# Refining a nanobody against the TBC1D9 GRAM domain

The target was the GRAM domain of human TBC1 domain family member 9.

Target sequence: ERYRALFRLPKDEKLDGHTDCTLWTPFNKMHILGQMFVSTNYICFTSKEENLCSLIIPLREVTIVEKAD

Starting nanobody, numbered sequentially: QVQLQESGGGLVQPGGSLRLSCAASGFTFSDYGMSWVRQAPGEGREWVSYIFGRIDTTYYADSVKGRFTIARDNVKNTLYLLMDSLKSDDTAVYYCARGYGPYLYSRHENMYDVWGQGTQVTVSS

Predicted complex (target, then binder):
Amino acid sequence: ERYRALFRLPKDEKLDGHTDCTLWTPFNKMHILGQMFVSTNYICFTSKEENLCSLIIPLREVTIVEKAD
Amino acid sequence: QVQLQESGGGLVQPGGSLRLSCAASGFTFSDYGMSWVRQAPGEGREWVSYIFGRIDTTYYADSVKGRFTIARDNVKNTLYLLMDSLKSDDTAVYYCARGYGPYLYSRHENMYDVWGQGTQVTVSS
């Protein structure tokens, strides 16, 4: 599927949902428009601007999820 | 203290092979994704390849896909670029660069905070 190919994830990974969002990168003070994807074992992000950035985060390494203002 | 030092460059004939190394020191190597970026004379920097810190996933520019292999050894704190089927267009200074954290992939140089001094690769008959 396109999600698995986009982030090169295992064949058995299943997408649960996705949404448009903005990634804030404090180290270079950028707000990056893109899409966030949540699947069985991963949270991923890809920027709308081609090749600017992507994130692939294994859920097993996530310890805290908090709302922020 | 935080340092990256490239080595392994040199003069090679077209069709030849080289292995570049990048020795990392002063930081926890596995906490960072890494890239190779090259710069030909008179040109801007061109992203070549990326490898995550803890995920077994790699990315390559179309110009090198199938010919170059990025690898890392987190025990030896060393990044590698194995270059096969070299062409004259591959002539450049090759830099290794440290990304921000273990999960963020980027082709854009502004997303890298530590750079090595570079190693020259020249492909010429």
């Amino acid at each position: 599927e396109r999600y698995r190919a986009l982030f090169r994830l295992p064949k058995d990974e299943k997408l649960d949902g996705h949404t448009d969002c903005t990634l804030w990168t404090p180290f270079n003070k950028m707000h990056i428009l893109g899409q966030m994807f949540v699947s069985t074992n991963y949270i991923c992000f890809t920027s709308k601007e081609e090749n600017l950035c992507s994130l692939i985060i294994p859920l097993r390494e996530v310890t805290i999820v908090e709302k922020a203002d | 203290q935080v340092q990256l030092q490239e080595s392994g460059g040199g003069l090679v004939q077209p069709g030849g092979s080289l292995r570049l190394s990048c020795a990392a020191s002063g930081f926890t190597f596995s906490d960072y994704g890494m890239s190779w970026v090259r710069q030909a004379p008179g040109e801007g920097r061109e992203w070549v390849s990326y490898i995550f810190g803890r995920i077994d996933t790699t990315y390559y520019a179309d110009s090198v896909k199938g010919r170059f292999t990025i690898a890392r050894d987190n025990v030896k704190n060393t990044l590698y670029l194995l270059m096969d089927s070299l062409k004259s267009d591959d002539t450049a200074v090759y830099y290794c660069a440290r990304g921000y954290g273990p999960y963020l992939y980027s082709r854009h140089e502004n997303m890298y905070d530590v750079w090595g001094q570079g190693t020259q690769v020249t492909v010429s008959s």

All structures and changes in binding were predicted by computation, and none was measured.

## Variant 1

The binder changed from I to G at position 55, T to A at 58 and Y to F at 105. I55 had rested against target I56 and P58, while the backbones of T58 and Y105 had hydrogen-bonded to target R8 and S54, respectively.

The predicted result was a large setback. The binder could not be placed reliably, so contacts offered no explanation.

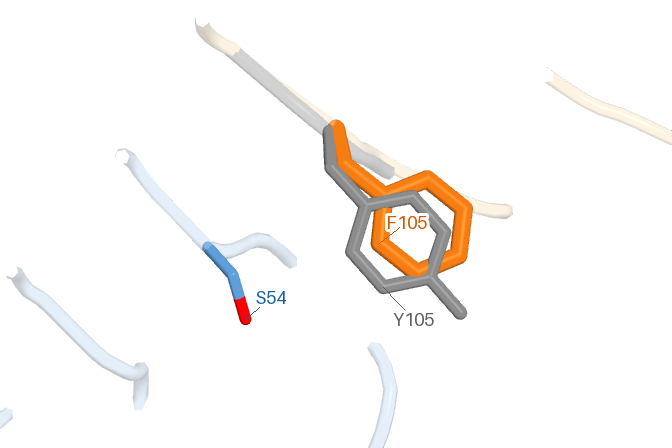
Y to F at binder position 105 near target S54, with the old side chain gray, the new one orange and the target blue. Each close-up shows one of several predicted models, with close polar atoms joined by dashes; the text counts only contacts that most of the models share.

## Variant 2

The substitutions were T to Y at position 58 and L to S at 104. T58 had bonded to target R8, and L104 had packed against target F27, C53 and L55.

This binder was modelled as on par with the baseline, which stayed. Both new residues only grazed the target, but binder Y100 gained contact with target T25 and C53, perhaps compensating.

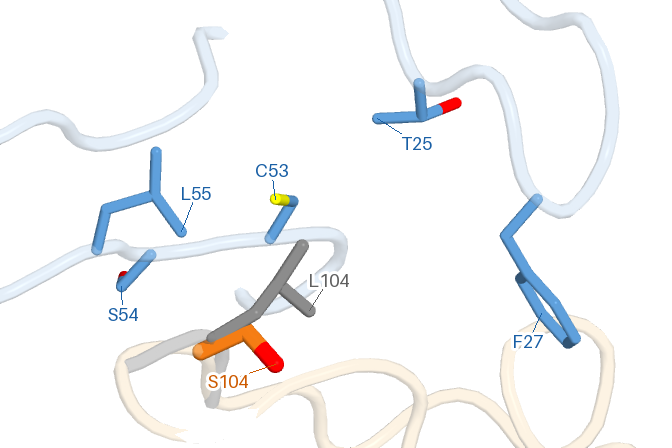
L to S at position 104, with target F27, C53 and L55.

## Variant 3

This variant changed H to N at position 108 and M to G at 111. H108 had touched target L52, and M111 target F27 and C53.

The pair weakened predicted binding. N108 kept the contact and added a backbone bond to target N51, but G111 hardly reached target F27. Losing methionine's hydrophobic bulk may have contributed.

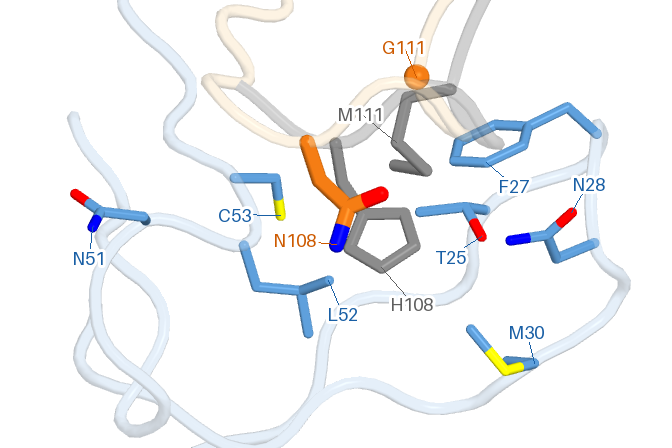
M to G at position 111 and H to N at 108, with target F27, N51 and L52.

## Variant 4

T to Y at position 58 was paired with S to Q at 106. T58 had bonded to target R8, while S106 had bonded to the target's L52 backbone and touched its C53.

The computed result was a slight improvement, and this became the baseline. Y58 packed and hydrogen-bonded with target R8. Q106 bonded to target T25 and N28 and touched its I32 and C53, suggesting that a longer reach was useful.

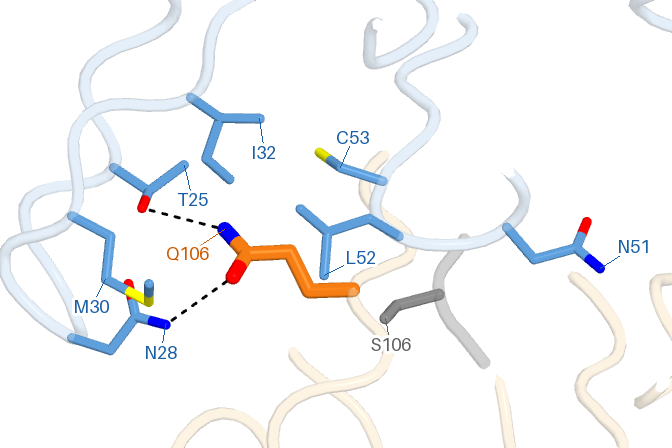
S to Q at position 106, with target T25, N28, I32 and C53.

## Variant 5

The substitutions were Y to D at position 58, Q to M at 106 and M to T at 111. On the target, the tyrosine had contacted R8, the glutamine T25, N28, I32 and C53, and the methionine F27 and N28.

This was predicted to be a better binder and replaced the baseline. D58 formed a salt bridge with target R8, M106 packed against target T25 and I32, and T111 retained target F27. Charge pairing and nonpolar packing may have outweighed the lost hydrogen bonds.

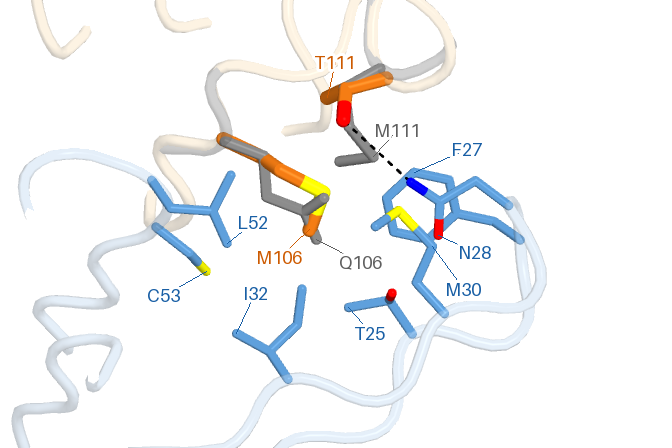
Q to M at position 106 and M to T at 111, with target T25, F27 and I32.

## Variant 6

Next came R to K at position 54 and T to E at 57. R54 had formed a salt bridge with target E61, and T57 had touched target R8.

Together they improved predicted binding and were carried forward. E57 lay against target R8, where negative charge was plausibly welcome. Yet K54 made no lasting contact and binder D58 lost its salt bridge, so the contacts explained the gain poorly.

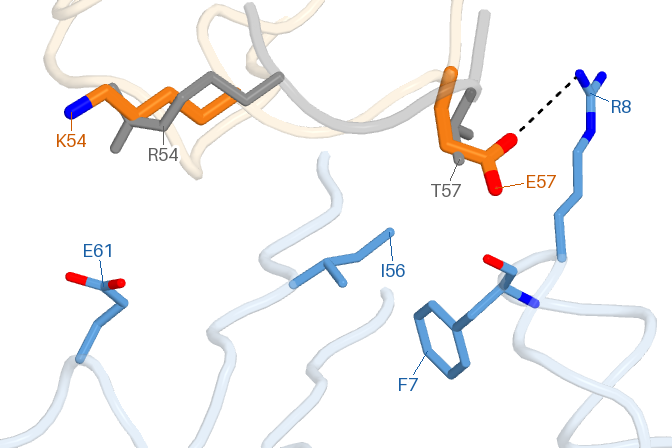
T to E at position 57 and R to K at 54, with target R8 and E61.

## Variant 7

This variant changed Y to L at position 59, L to I at 104 and Y to F at 105. Y59 had grazed target N51 and S54, and L104 had touched target F27 and L55. Y105 had lain along target N51 to S54, hydrogen-bonding at both ends.

The prediction was a setback. L59 remained marginal and I104 added target C53. F105 kept its packing but lost the bonds to target N51, suggesting that the tyrosine hydroxyl mattered.

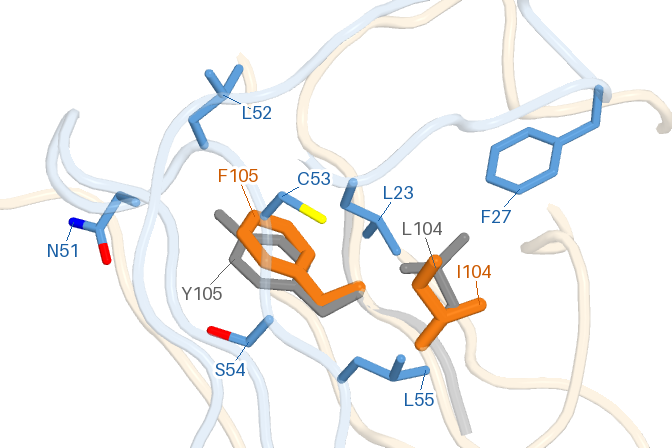
Y to F at position 105 and L to I at 104, with target F27 and N51 to L55.

## Variant 8

The substitutions were Y to I at position 103, H to V at 108 and N to R at 110. Y103 had contacted target I56, I57, P58 and E61. H108 had touched target M30 and L52, and N110 had bonded to target N28.

This was modelled as a far poorer binder than the baseline. No dependable arrangement emerged, leaving the cause unresolved.

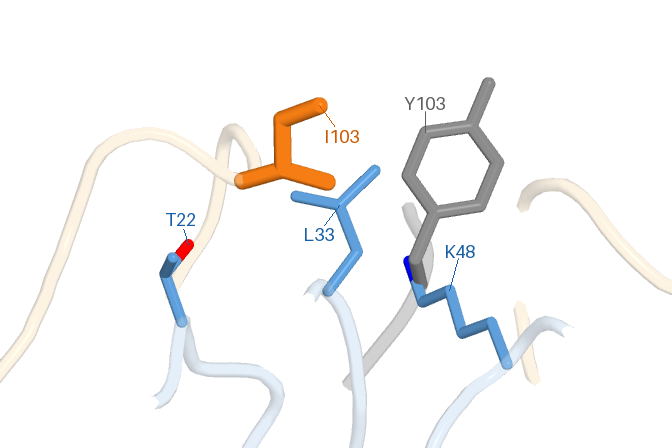
Y to I at position 103, with the old binder overlaid on the new pose beside target T22, L33 and K48.

## Variant 9

I to R at position 55 came with E to T at 57. The old residues had touched target I56 and R8, respectively.

The pair weakened computed binding. Both contacts survived, and R55 even bonded to the target backbone at F7 and R8. Adding positive charge and removing negative charge beside that target arginine may have been unfavorable.

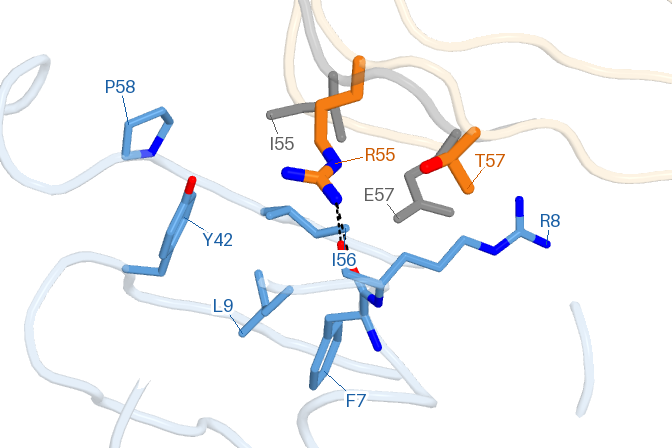
I to R at position 55 and E to T at 57, with target F7, R8 and I56.

## Variant 10

This variant changed I to M at position 55, Y to W at 105 and H to F at 108. I55 had touched target I56, Y105 target N51 to S54, and H108 target M30 and L52.

The modelled outcome was a large setback. M55 extended its packing and F108 kept the histidine's partners, but W105 lost the hydrogen bonds to target N51. Binder Y60 and R107 also lost bonds, so the bulkier rings may have disturbed the fit.

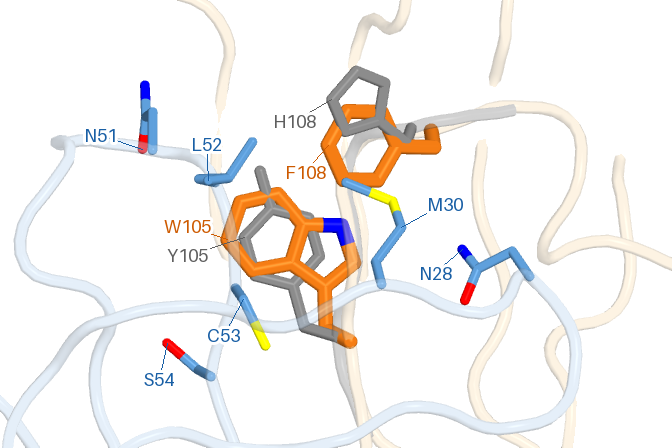
Y to W at position 105 and H to F at 108, with target M30 and N51 to S54.

## Variant 11

The substitutions were Y to W at position 100, L to H at 104 and R to N at 107. Y100 had touched target F27, and L104 target F27 and L55. R107 had paired with target E49 and bonded to the target backbone from E50 to L52.

This binder was expected to be much poorer than the baseline. Its placement was too uncertain to interpret, although asparagine could not have preserved the salt bridge.

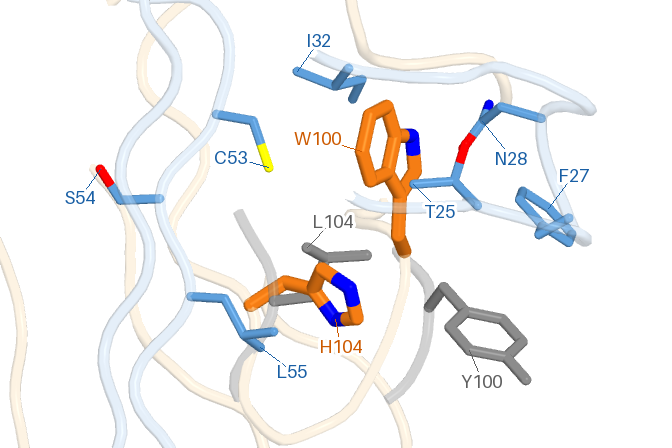
Y to W at position 100 and L to H at 104, with target F27, C53 and L55.

## Variant 12

E to T at position 57 was combined with L to F at 104. E57 had touched target R8, and L104 target F27 and L55.

The pair left predicted binding about the same, and the baseline stayed. T57 retained its contact, F104 met target T25, C53 and L55, and binder D58 regained its salt bridge. These gains may have balanced packing lost at target F27 and N51.

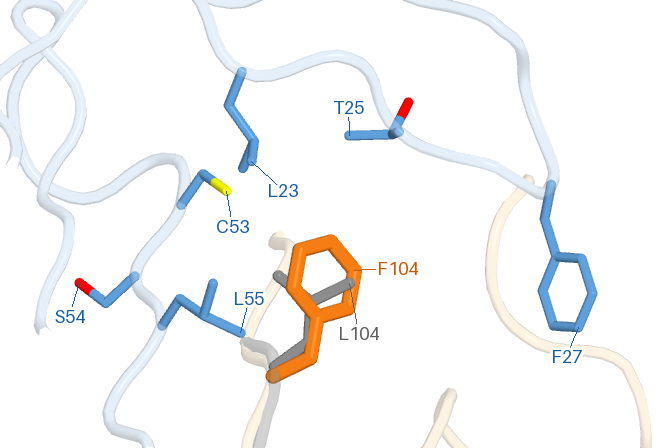
L to F at position 104, with target T25, F27, C53 and L55.

## Variant 13

This variant changed D to Y at position 58 and H to D at 108. D58 had only brushed target R8, while H108 had rested on target M30 and L52.

The computed outcome was a setback. Y58 gained packing and a backbone bond with target R8, but D108 scarcely reached the target. A short, charged side chain probably suited the histidine's nonpolar partners poorly.

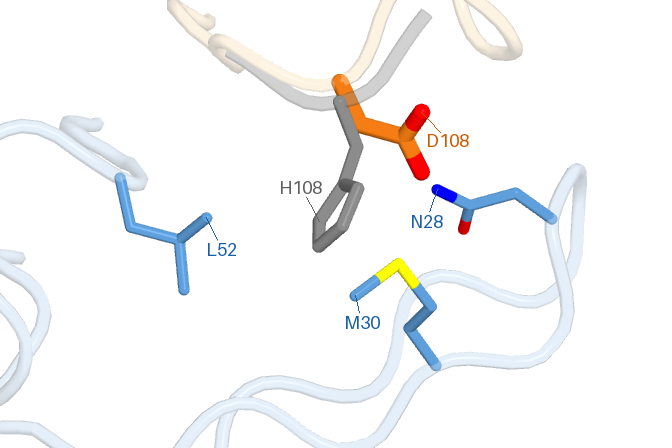
H to D at position 108, with target N28, M30 and L52.

## Variant 14

The substitutions were M to S at position 106 and H to N at 108. M106 had packed against target I32, L52 and C53, and H108 against target M30 and L52.

This was predicted to be a far poorer binder than the baseline. Both new residues bonded to the target backbone, but their packing against target I32 and M30 was gone, as were binder Y105's bonds to target N51. The added hydrogen bonds apparently could not compensate.

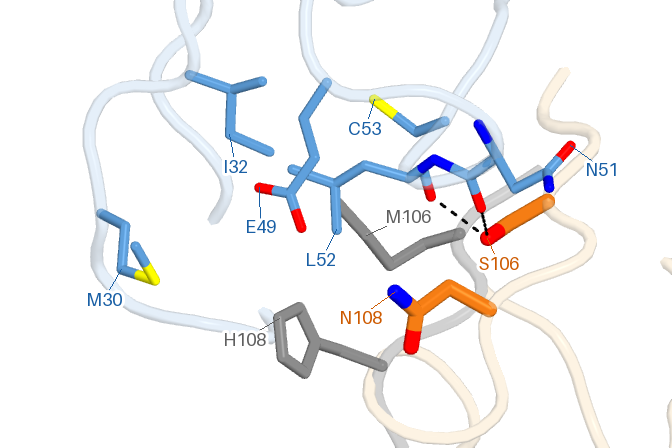
M to S at position 106 and H to N at 108, with target M30, I32, N51 and L52.

## What the predictions favored

Variant 6 was the best design, predicted to bind far better than the start, with moderate confidence in its interface. It carried R to K at position 54, T to E at 57, T to D at 58, S to M at 106 and M to T at 111.

Final sequence: QVQLQESGGGLVQPGGSLRLSCAASGFTFSDYGMSWVRQAPGEGREWVSYIFGKIDEDYYADSVKGRFTIARDNVKNTLYLLMDSLKSDDTAVYYCARGYGPYLYMRHENTYDVWGQGTQVTVSS

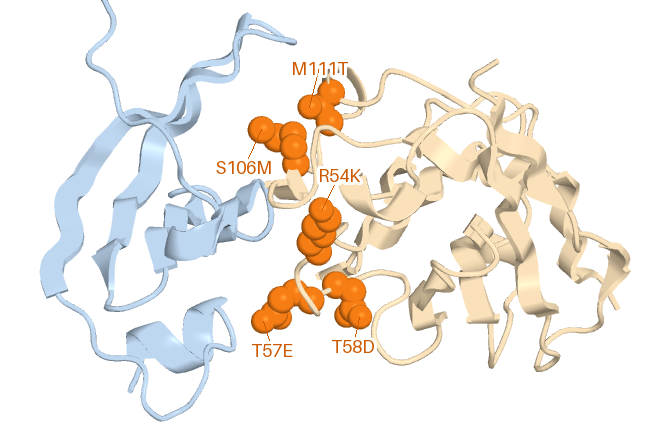
The final complex, with the target pale blue, the binder pale orange and side chains differing from the start as orange spheres.

CDR3 carried most of the modelled interface. Binder Y103 and Y105 paired backbones with the target strand at I56 and S54, binder R107 met target E49, and binder Y100, L104 and T111 gathered around target F27.

Because substitutions always came in groups, individual preferences remained inferences. In the binder, the predictions favored tyrosine at 105, a long nonpolar side chain at 106, histidine at 108 and isoleucine at 55. Acidic residues at 57 and 58, near target R8, appeared in improved designs, though 57, 58 and 104 seemed more tolerant. The predictions argued against replacing binder I55, Y105 or H108, since every variant that did so fared worse, and against trading the packing on target M30 and I32 for small polar side chains.